Interviewer: What is the target?

Designer: It is a nucleotidyltransferase domain-containing protein from the TACK group, possibly just one domain of it. The binder is a nanobody, which faces a largely helical surface with an adjoining loop and strand. Every structure here is a computed model, and every binding outcome is a prediction drawn from those models.

Interviewer: Both chains are numbered sequentially, without an antibody numbering scheme.

The target is MDKHIIMDALERRKIHDNLGSYLEKIKMLILKVDPKAEIYLFGSVAEKKHTYSSDVDILVVTKENKLKILNELVKEEFTNFFEIHIKKPEEIGWYKKMAKLIRIF

The starting nanobody, our initial reference, is EVQLVESGGGVVQPGGSLRLSCAASGSISDILIMAWYRQAPGKQRELVALITEDGTINSADSVKGRFTISRVNAKDTVYLQMNSLRPEDTALYYCYMLADEGGQLRPYWGQGTLVTVSS

Co-folded model of the target and the binder:
Amino acid sequence: MDKHIIMDALERRKIHDNLGSYLEKIKMLILKVDPKAEIYLFGSVAEKKHTYSSDVDILVVTKENKLKILNELVKEEFTNFFEIHIKKPEEIGWYKKMAKLIRIF
Amino acid sequence: EVQLVESGGGVVQPGGSLRLSCAASGSISDILIMAWYRQAPGKQRELVALITEDGTINSADSVKGRFTISRVNAKDTVYLQMNSLRPEDTALYYCYMLADEGGQLRPYWGQGTLVTVSS
């Protein structure tokens, strides 16, 4: 078995087993850039249809430049196993209509 | 699939210099962030430096003033110039790129290039 596949599976399990702690850290990093940001779970985790192989889908609604948010998240490697969507408030119509959104703060 | 290919690692004496290069094996659209991470034996992987597509640079405190990251967008290539190398810089150095592909963020990782700083 490929060493990278084994390590990815272990890291995904660690994230899912400790999701609340990871989400709190993500929240702190994002709110440091934009205190008015809204942060939501969506996708299979929000719908409780996920497995340990699932990515965790996060929607960040912010007026700030997405590069500022990504700068913080990349430093902590959150962009590997969290599927991060960064949108301005006027861009979230689809998410409100088509996804179950759970606010995480 | 597109792969990141690092080069430039090697063995060097303390105080020496190396330049790491990393290029994509194919085309990656809209690379927002290029970065270098490193992992020393028995330690967690850490960010060394990143550079955003608009030119913002962030470096770890341990390498500021000694390492310089740069990117050439037309070639999907990132560099790390490492000066005044110390034994504690010995690590496997990984290239990283974060792309925006059709509205979805996609990370790419290299396999790593070994840097050994020894007297």

What happens with L50Y?

Designer: Leu50, in CDR2, rests against the target's Asn71 and Val74. Tyrosine is predicted to diminish binding sharply. The mutant has no reliable docked model, so I can only infer that the ring is too bulky beside this helix.

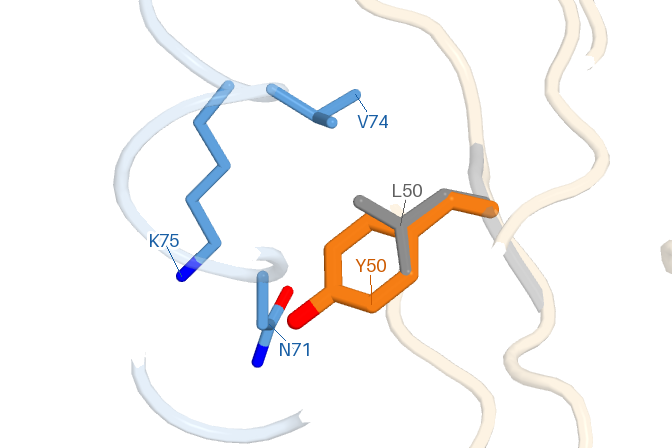
L50Y is overlaid on the reference's pose near target Asn71, Val74 and Lys75, with the old side chain gray, the new one orange and target residues blue. Throughout, dashed lines are the polar contacts of just the one model drawn; the discussion ignores those that don't recur across predictions.

Interviewer: And L32V?

Designer: Leu32, in CDR1, touches target Leu67, and the change is predicted to diminish binding. Valine reaches both Leu67 and Leu70, but the binder's Tyr96 and Leu98 lose hold of target Thr79. Target Asn80 also trades its hydrogen bond with Trp109 for one with Tyr96. The shorter side chain may shift how the nanobody sits.

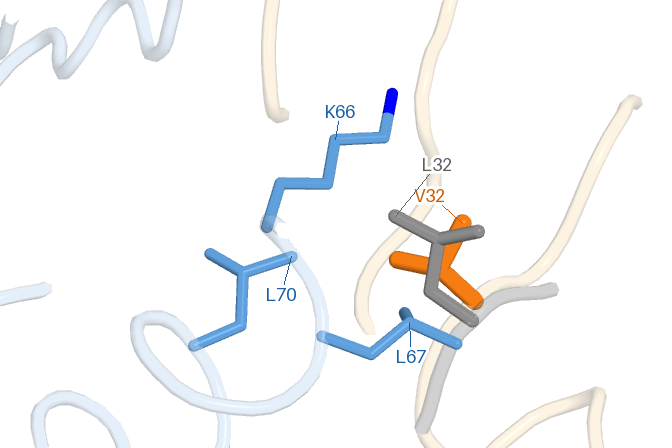
L32V is shown with target Lys66, Leu67 and Leu70.

Interviewer: What about L50I?

Designer: This again replaces the leucine lying against target Asn71 and Val74. A large drop in binding is predicted, with no dependable placement of the nanobody. Isoleucine matches leucine in size, so its branching next to the backbone may be the difficulty.

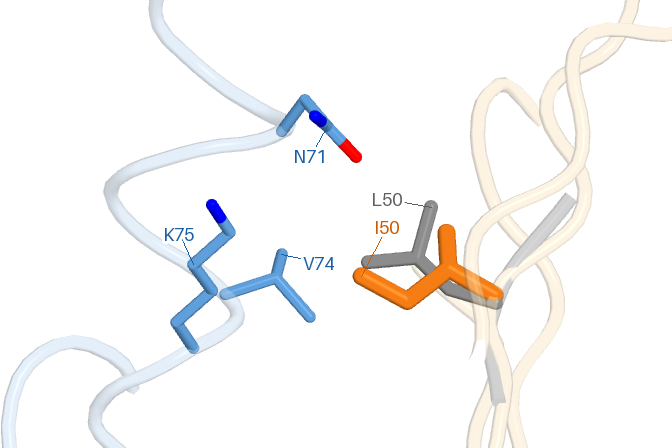
L50I is shown with target Asn71, Val74 and Lys75.

Interviewer: How does L105Y fare?

Designer: Leu105, in CDR3, contacts target Leu70 and Ile84. Tyrosine is predicted to boost binding. It keeps those partners and reaches Ile86, while the binder's Leu32 picks up target Lys66. The ring probably covers more of the hydrophobic patch between helix and strand. This mutant becomes the reference.

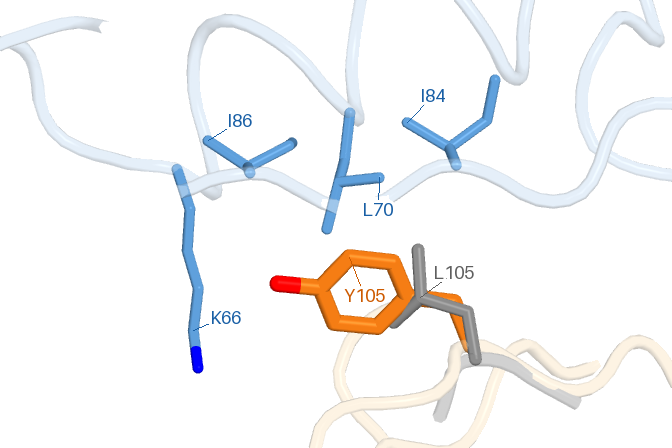
L105Y is shown with target Lys66, Leu70, Ile84 and Ile86.

Interviewer: What does P107N do?

Designer: Pro107, also in CDR3, only grazes target Thr79 and Asn80. The prediction is a boost in binding. Asn107 forms a hydrogen bond to the backbone of Thr79, which proline cannot offer and which likely explains the gain. The reference now carries L105Y/P107N.

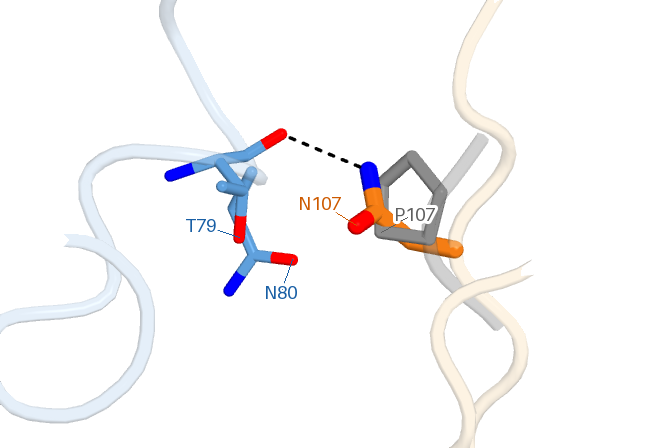
P107N is shown with target Thr79 and Asn80.

Interviewer: And N107V?

Designer: That replaces the asparagine bonded to the target's Thr79 backbone. It is predicted to diminish binding greatly, and the complex cannot be modeled with confidence. Valine's side chain cannot hydrogen-bond, so it presumably leaves that backbone without its partner.

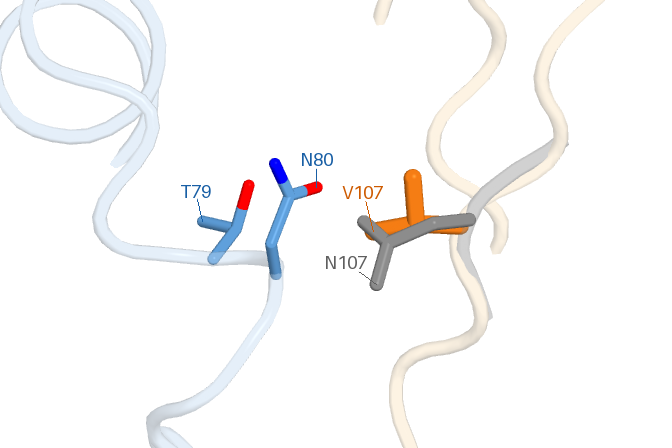
N107V is shown with target Thr79 and Asn80.

Interviewer: What about L32K?

Designer: Leu32 now lies against target Lys66 and Leu67. With lysine, predicted binding diminishes. Lys32 touches Leu67 and Leu70 instead, and the salt bridge from the binder's Asp100 to Lys66 disappears. Tyr105 also loses target Ile84, and Asn58 loses target Lys75. A positive charge beside Lys66 may push it away.

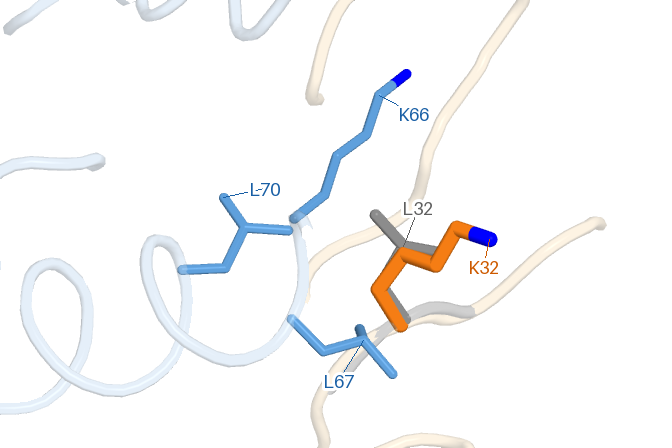
L32K is shown with target Lys66, Leu67 and Leu70.

Interviewer: How about L98P?

Designer: Leu98, in CDR3, nestles against target Leu70 and Thr79. Proline is predicted to diminish binding severely, and no trustworthy pose emerges. It probably removes hydrophobic contact, and it may also distort the loop's backbone.

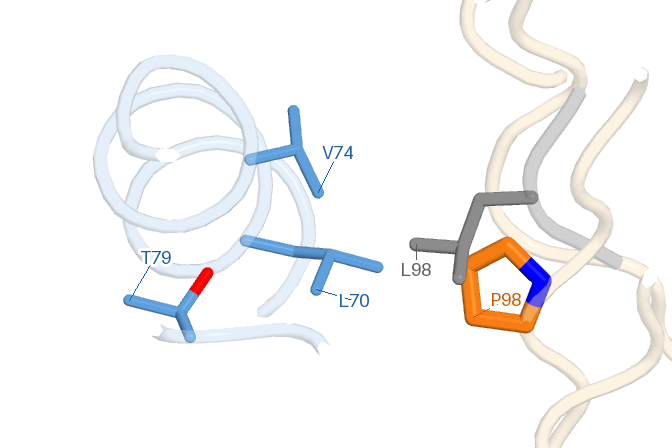
L98P is shown with target Leu70, Val74 and Thr79.

Interviewer: What happens with I33L?

Designer: Ile33, in CDR1, sits on target Leu70 and Val74. Predicted binding falls steeply, and the model cannot place the mutant reliably. Leucine is similarly hydrophobic, so I infer that this spot depends on isoleucine's particular shape.

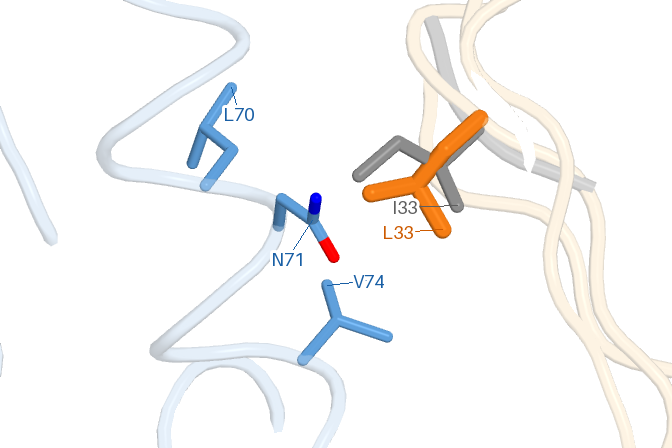
I33L is overlaid on the reference's pose near target Leu70, Asn71 and Val74.

Interviewer: And N107A?

Designer: The asparagine being replaced bonds to the backbone of target Thr79. Alanine is predicted to diminish binding by a wide margin. It merely brushes Thr79 and Asn80, and the binder's Trp109 loses contact with target Glu77. Proline, valine and alanine all trail asparagine, which suggests that the hydrogen bond matters more than size.

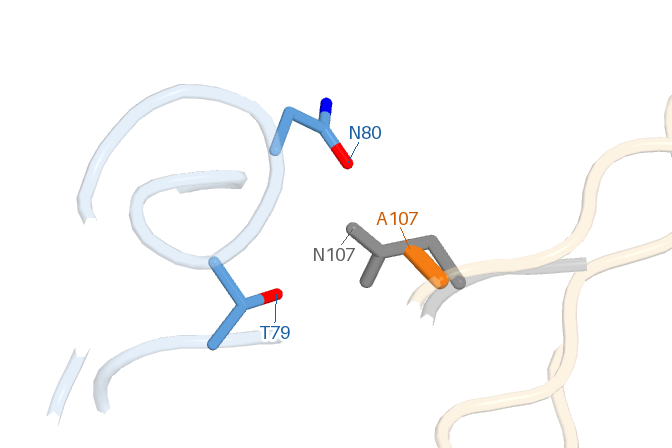
N107A is shown with target Thr79 and Asn80.

Interviewer: What does Y96F do?

Designer: Tyr96, at the base of CDR3, leans on target Val74 and hydrogen-bonds to Thr79. Predicted binding is essentially unchanged. Phenylalanine keeps Val74 but lacks the bonding hydroxyl, and the binder's Asn58 slips off target Lys75. Asn107 gains packing and another hydrogen bond with Thr79, which may compensate. The reference keeps tyrosine.

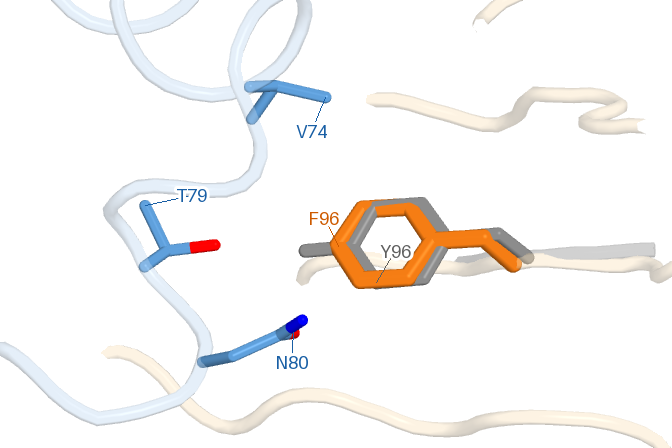
Y96F is shown with target Val74, Thr79 and Asn80.

Interviewer: What about L98E?

Designer: This swaps out the leucine touching target Leu70 and Thr79. The change is predicted to diminish binding heavily, leaving no credible docked arrangement. Burying a charge against Leu70 is likely costly. Taken with proline, it suggests that leucine's hydrophobic bulk is needed here.

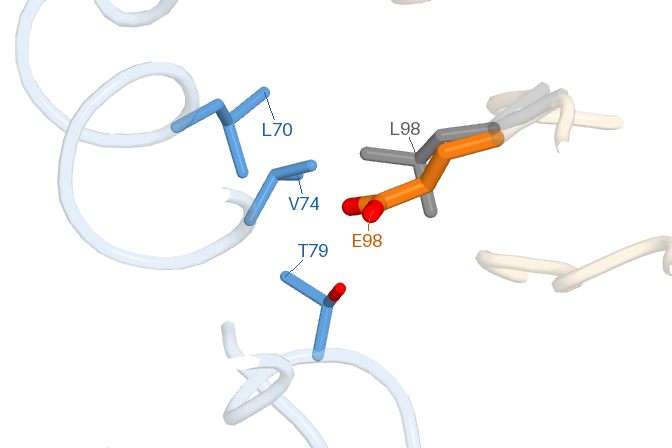
L98E is overlaid on the reference's pose near target Leu70, Val74 and Thr79.

Interviewer: How does L50V fare?

Designer: Leu50 still contacts target Asn71 and Val74. For valine, the prediction is greatly diminished binding. It touches Val74 but not Asn71. The binder's Tyr96 loses Val74 and Asn58 loses Lys75, although Arg45 gains packing against target Glu77. Like isoleucine, valine branches near the backbone and may fit poorly, and it offers Asn71 nothing polar.

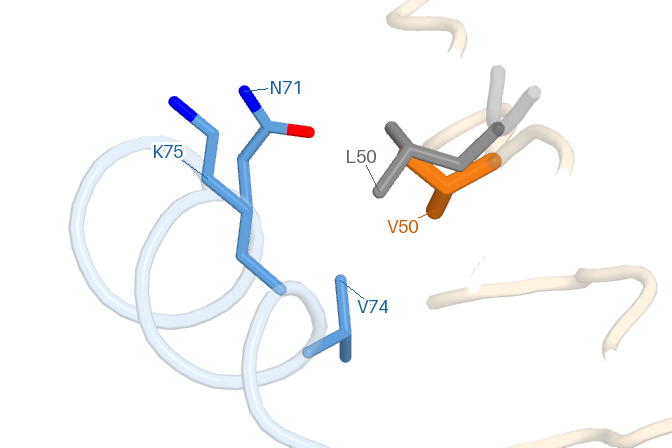
L50V is shown with target Asn71, Val74 and Lys75.

Interviewer: And L50S?

Designer: It replaces the same leucine against target Asn71 and Val74, and it is predicted to boost binding. Ser50 hydrogen-bonds to Asn71, and the binder's Ile33 now touches that residue too. Framework Arg45 gains a hydrogen bond to target His4 and a salt bridge to Asp8. In exchange, Asn58 gives up a hydrogen bond to Asn71, and Tyr96 leaves Val74.

A small polar side chain seems to satisfy Asn71 while letting the nanobody settle differently, a combination that tyrosine, isoleucine and valine apparently cannot offer. The reference becomes L50S/L105Y/P107N.

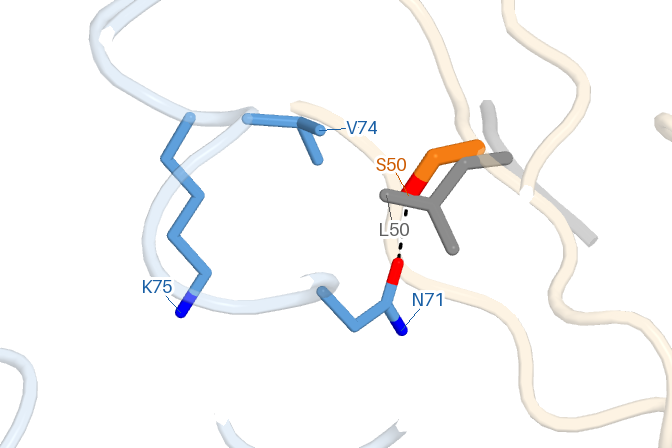
L50S is shown with target Asn71, Val74 and Lys75.

Interviewer: What happens with Q104Y?

Designer: Gln104, in CDR3, scarcely reaches target Glu83. Tyrosine leaves predicted binding about level. Its ring rests on target His85, but that contact is probably too peripheral to add much. Glutamine stays.

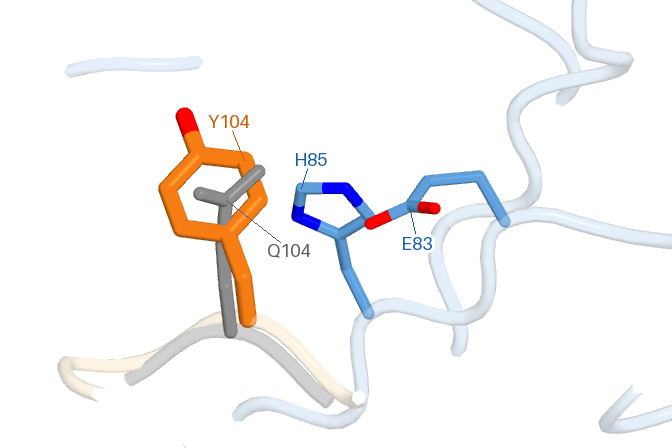
Q104Y is shown with target Glu83 and His85.

Interviewer: What about I57V?

Designer: Ile57, in CDR2, has only glancing contact with target Asn71. No real difference in binding is predicted. Valine is just as marginal a neighbor of Asn71, so trimming the side chain seems to cost nothing. The reference stands.

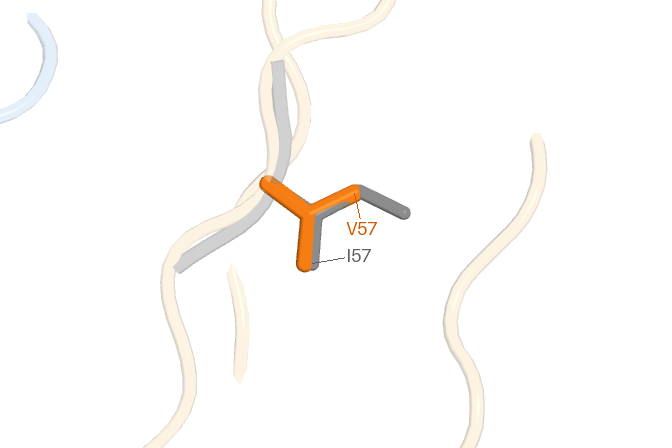
I57V is shown, with no target residue close enough to be drawn.

Interviewer: And I57K?

Designer: The same isoleucine, just skimming target Asn71, becomes lysine. Predicted binding holds steady. Lys57 also hardly meets Asn71, while the binder's Leu32 gains contact with target Leu70. Tolerance of both valine and a charge suggests that this position faces mostly solvent. The reference retains isoleucine.

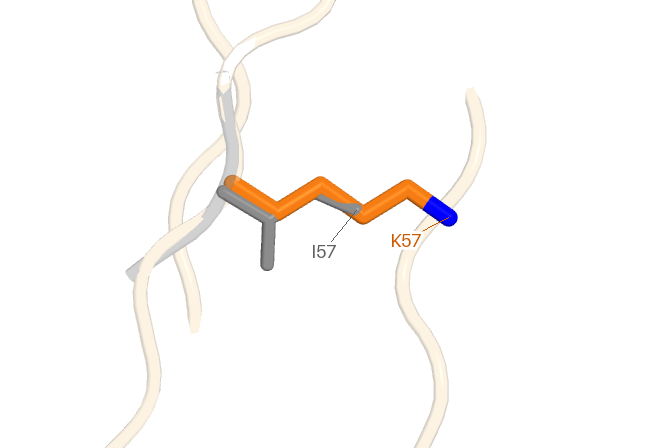
I57K is shown, with no target residue near enough to appear.

Interviewer: How does Y96H fare?

Designer: In the current reference, Tyr96 hydrogen-bonds to target Thr79. Histidine is predicted to diminish binding. It hardly reaches Thr79, and although Asn107 gains a bond there, Arg45 loses target His4 and Asp8. Since phenylalanine is tolerated in the earlier reference, a larger, more hydrophobic ring may matter more than the hydroxyl.

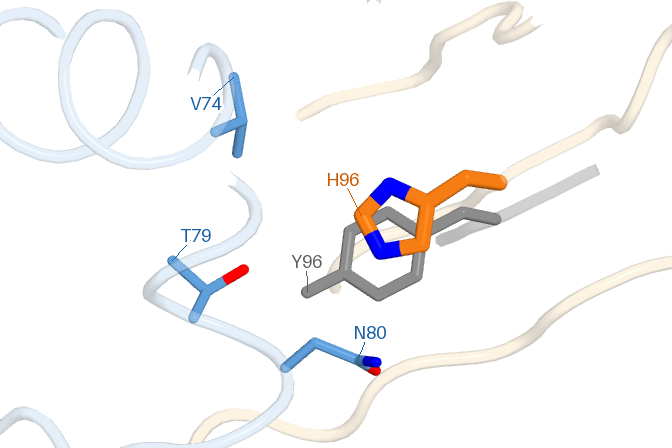
Y96H is shown with target Val74, Thr79 and Asn80.

Interviewer: Which design comes out best overall?

Designer: L50S/L105Y/P107N, which is predicted to boost binding greatly over the start and has a confidently modeled interface.

Its sequence is EVQLVESGGGVVQPGGSLRLSCAASGSISDILIMAWYRQAPGKQRELVASITEDGTINSADSVKGRFTISRVNAKDTVYLQMNSLRPEDTALYYCYMLADEGGQYRNYWGQGTLVTVSS

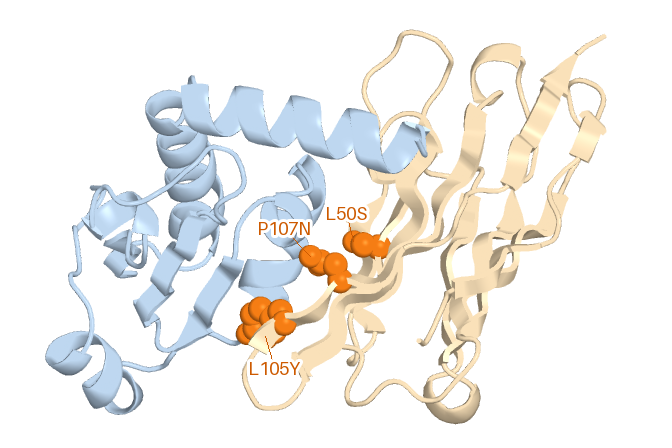
The whole final complex is shown with the target pale blue, the binder pale orange and the side chains that differ from the start as orange spheres.

Interviewer: What does this target want from a binder?

Designer: The predictions favor hydrophobic cover for the target's Leu67, Leu70 and Val74, supplied by the binder's Leu32, Ile33 and Leu98. An aromatic ring at binder position 105 extends that cover to Ile84 and Ile86.

Around this core they favor well-placed polar partners: a small serine at 50 for target Asn71, and asparagine at 107 for the Thr79 backbone. Position 96 takes tyrosine or phenylalanine, while 57 and 104 tolerate the changes tried. The binder's Asp100 pairs with target Lys66. From the framework, Arg45 meets target His4, Asp8 and Glu77, Tyr37 bonds to the Val74 backbone, and Trp109 bonds to Asn80, though none of these binder residues is itself varied.

The predictions argue against tyrosine, isoleucine or valine at 50, nonpolar side chains at 107, proline or glutamate at 98, valine or lysine at 32, and histidine at 96. Even a swap as mild as isoleucine to leucine at 33 is disfavored, so the core appears to need the right shape as well as hydrophobicity.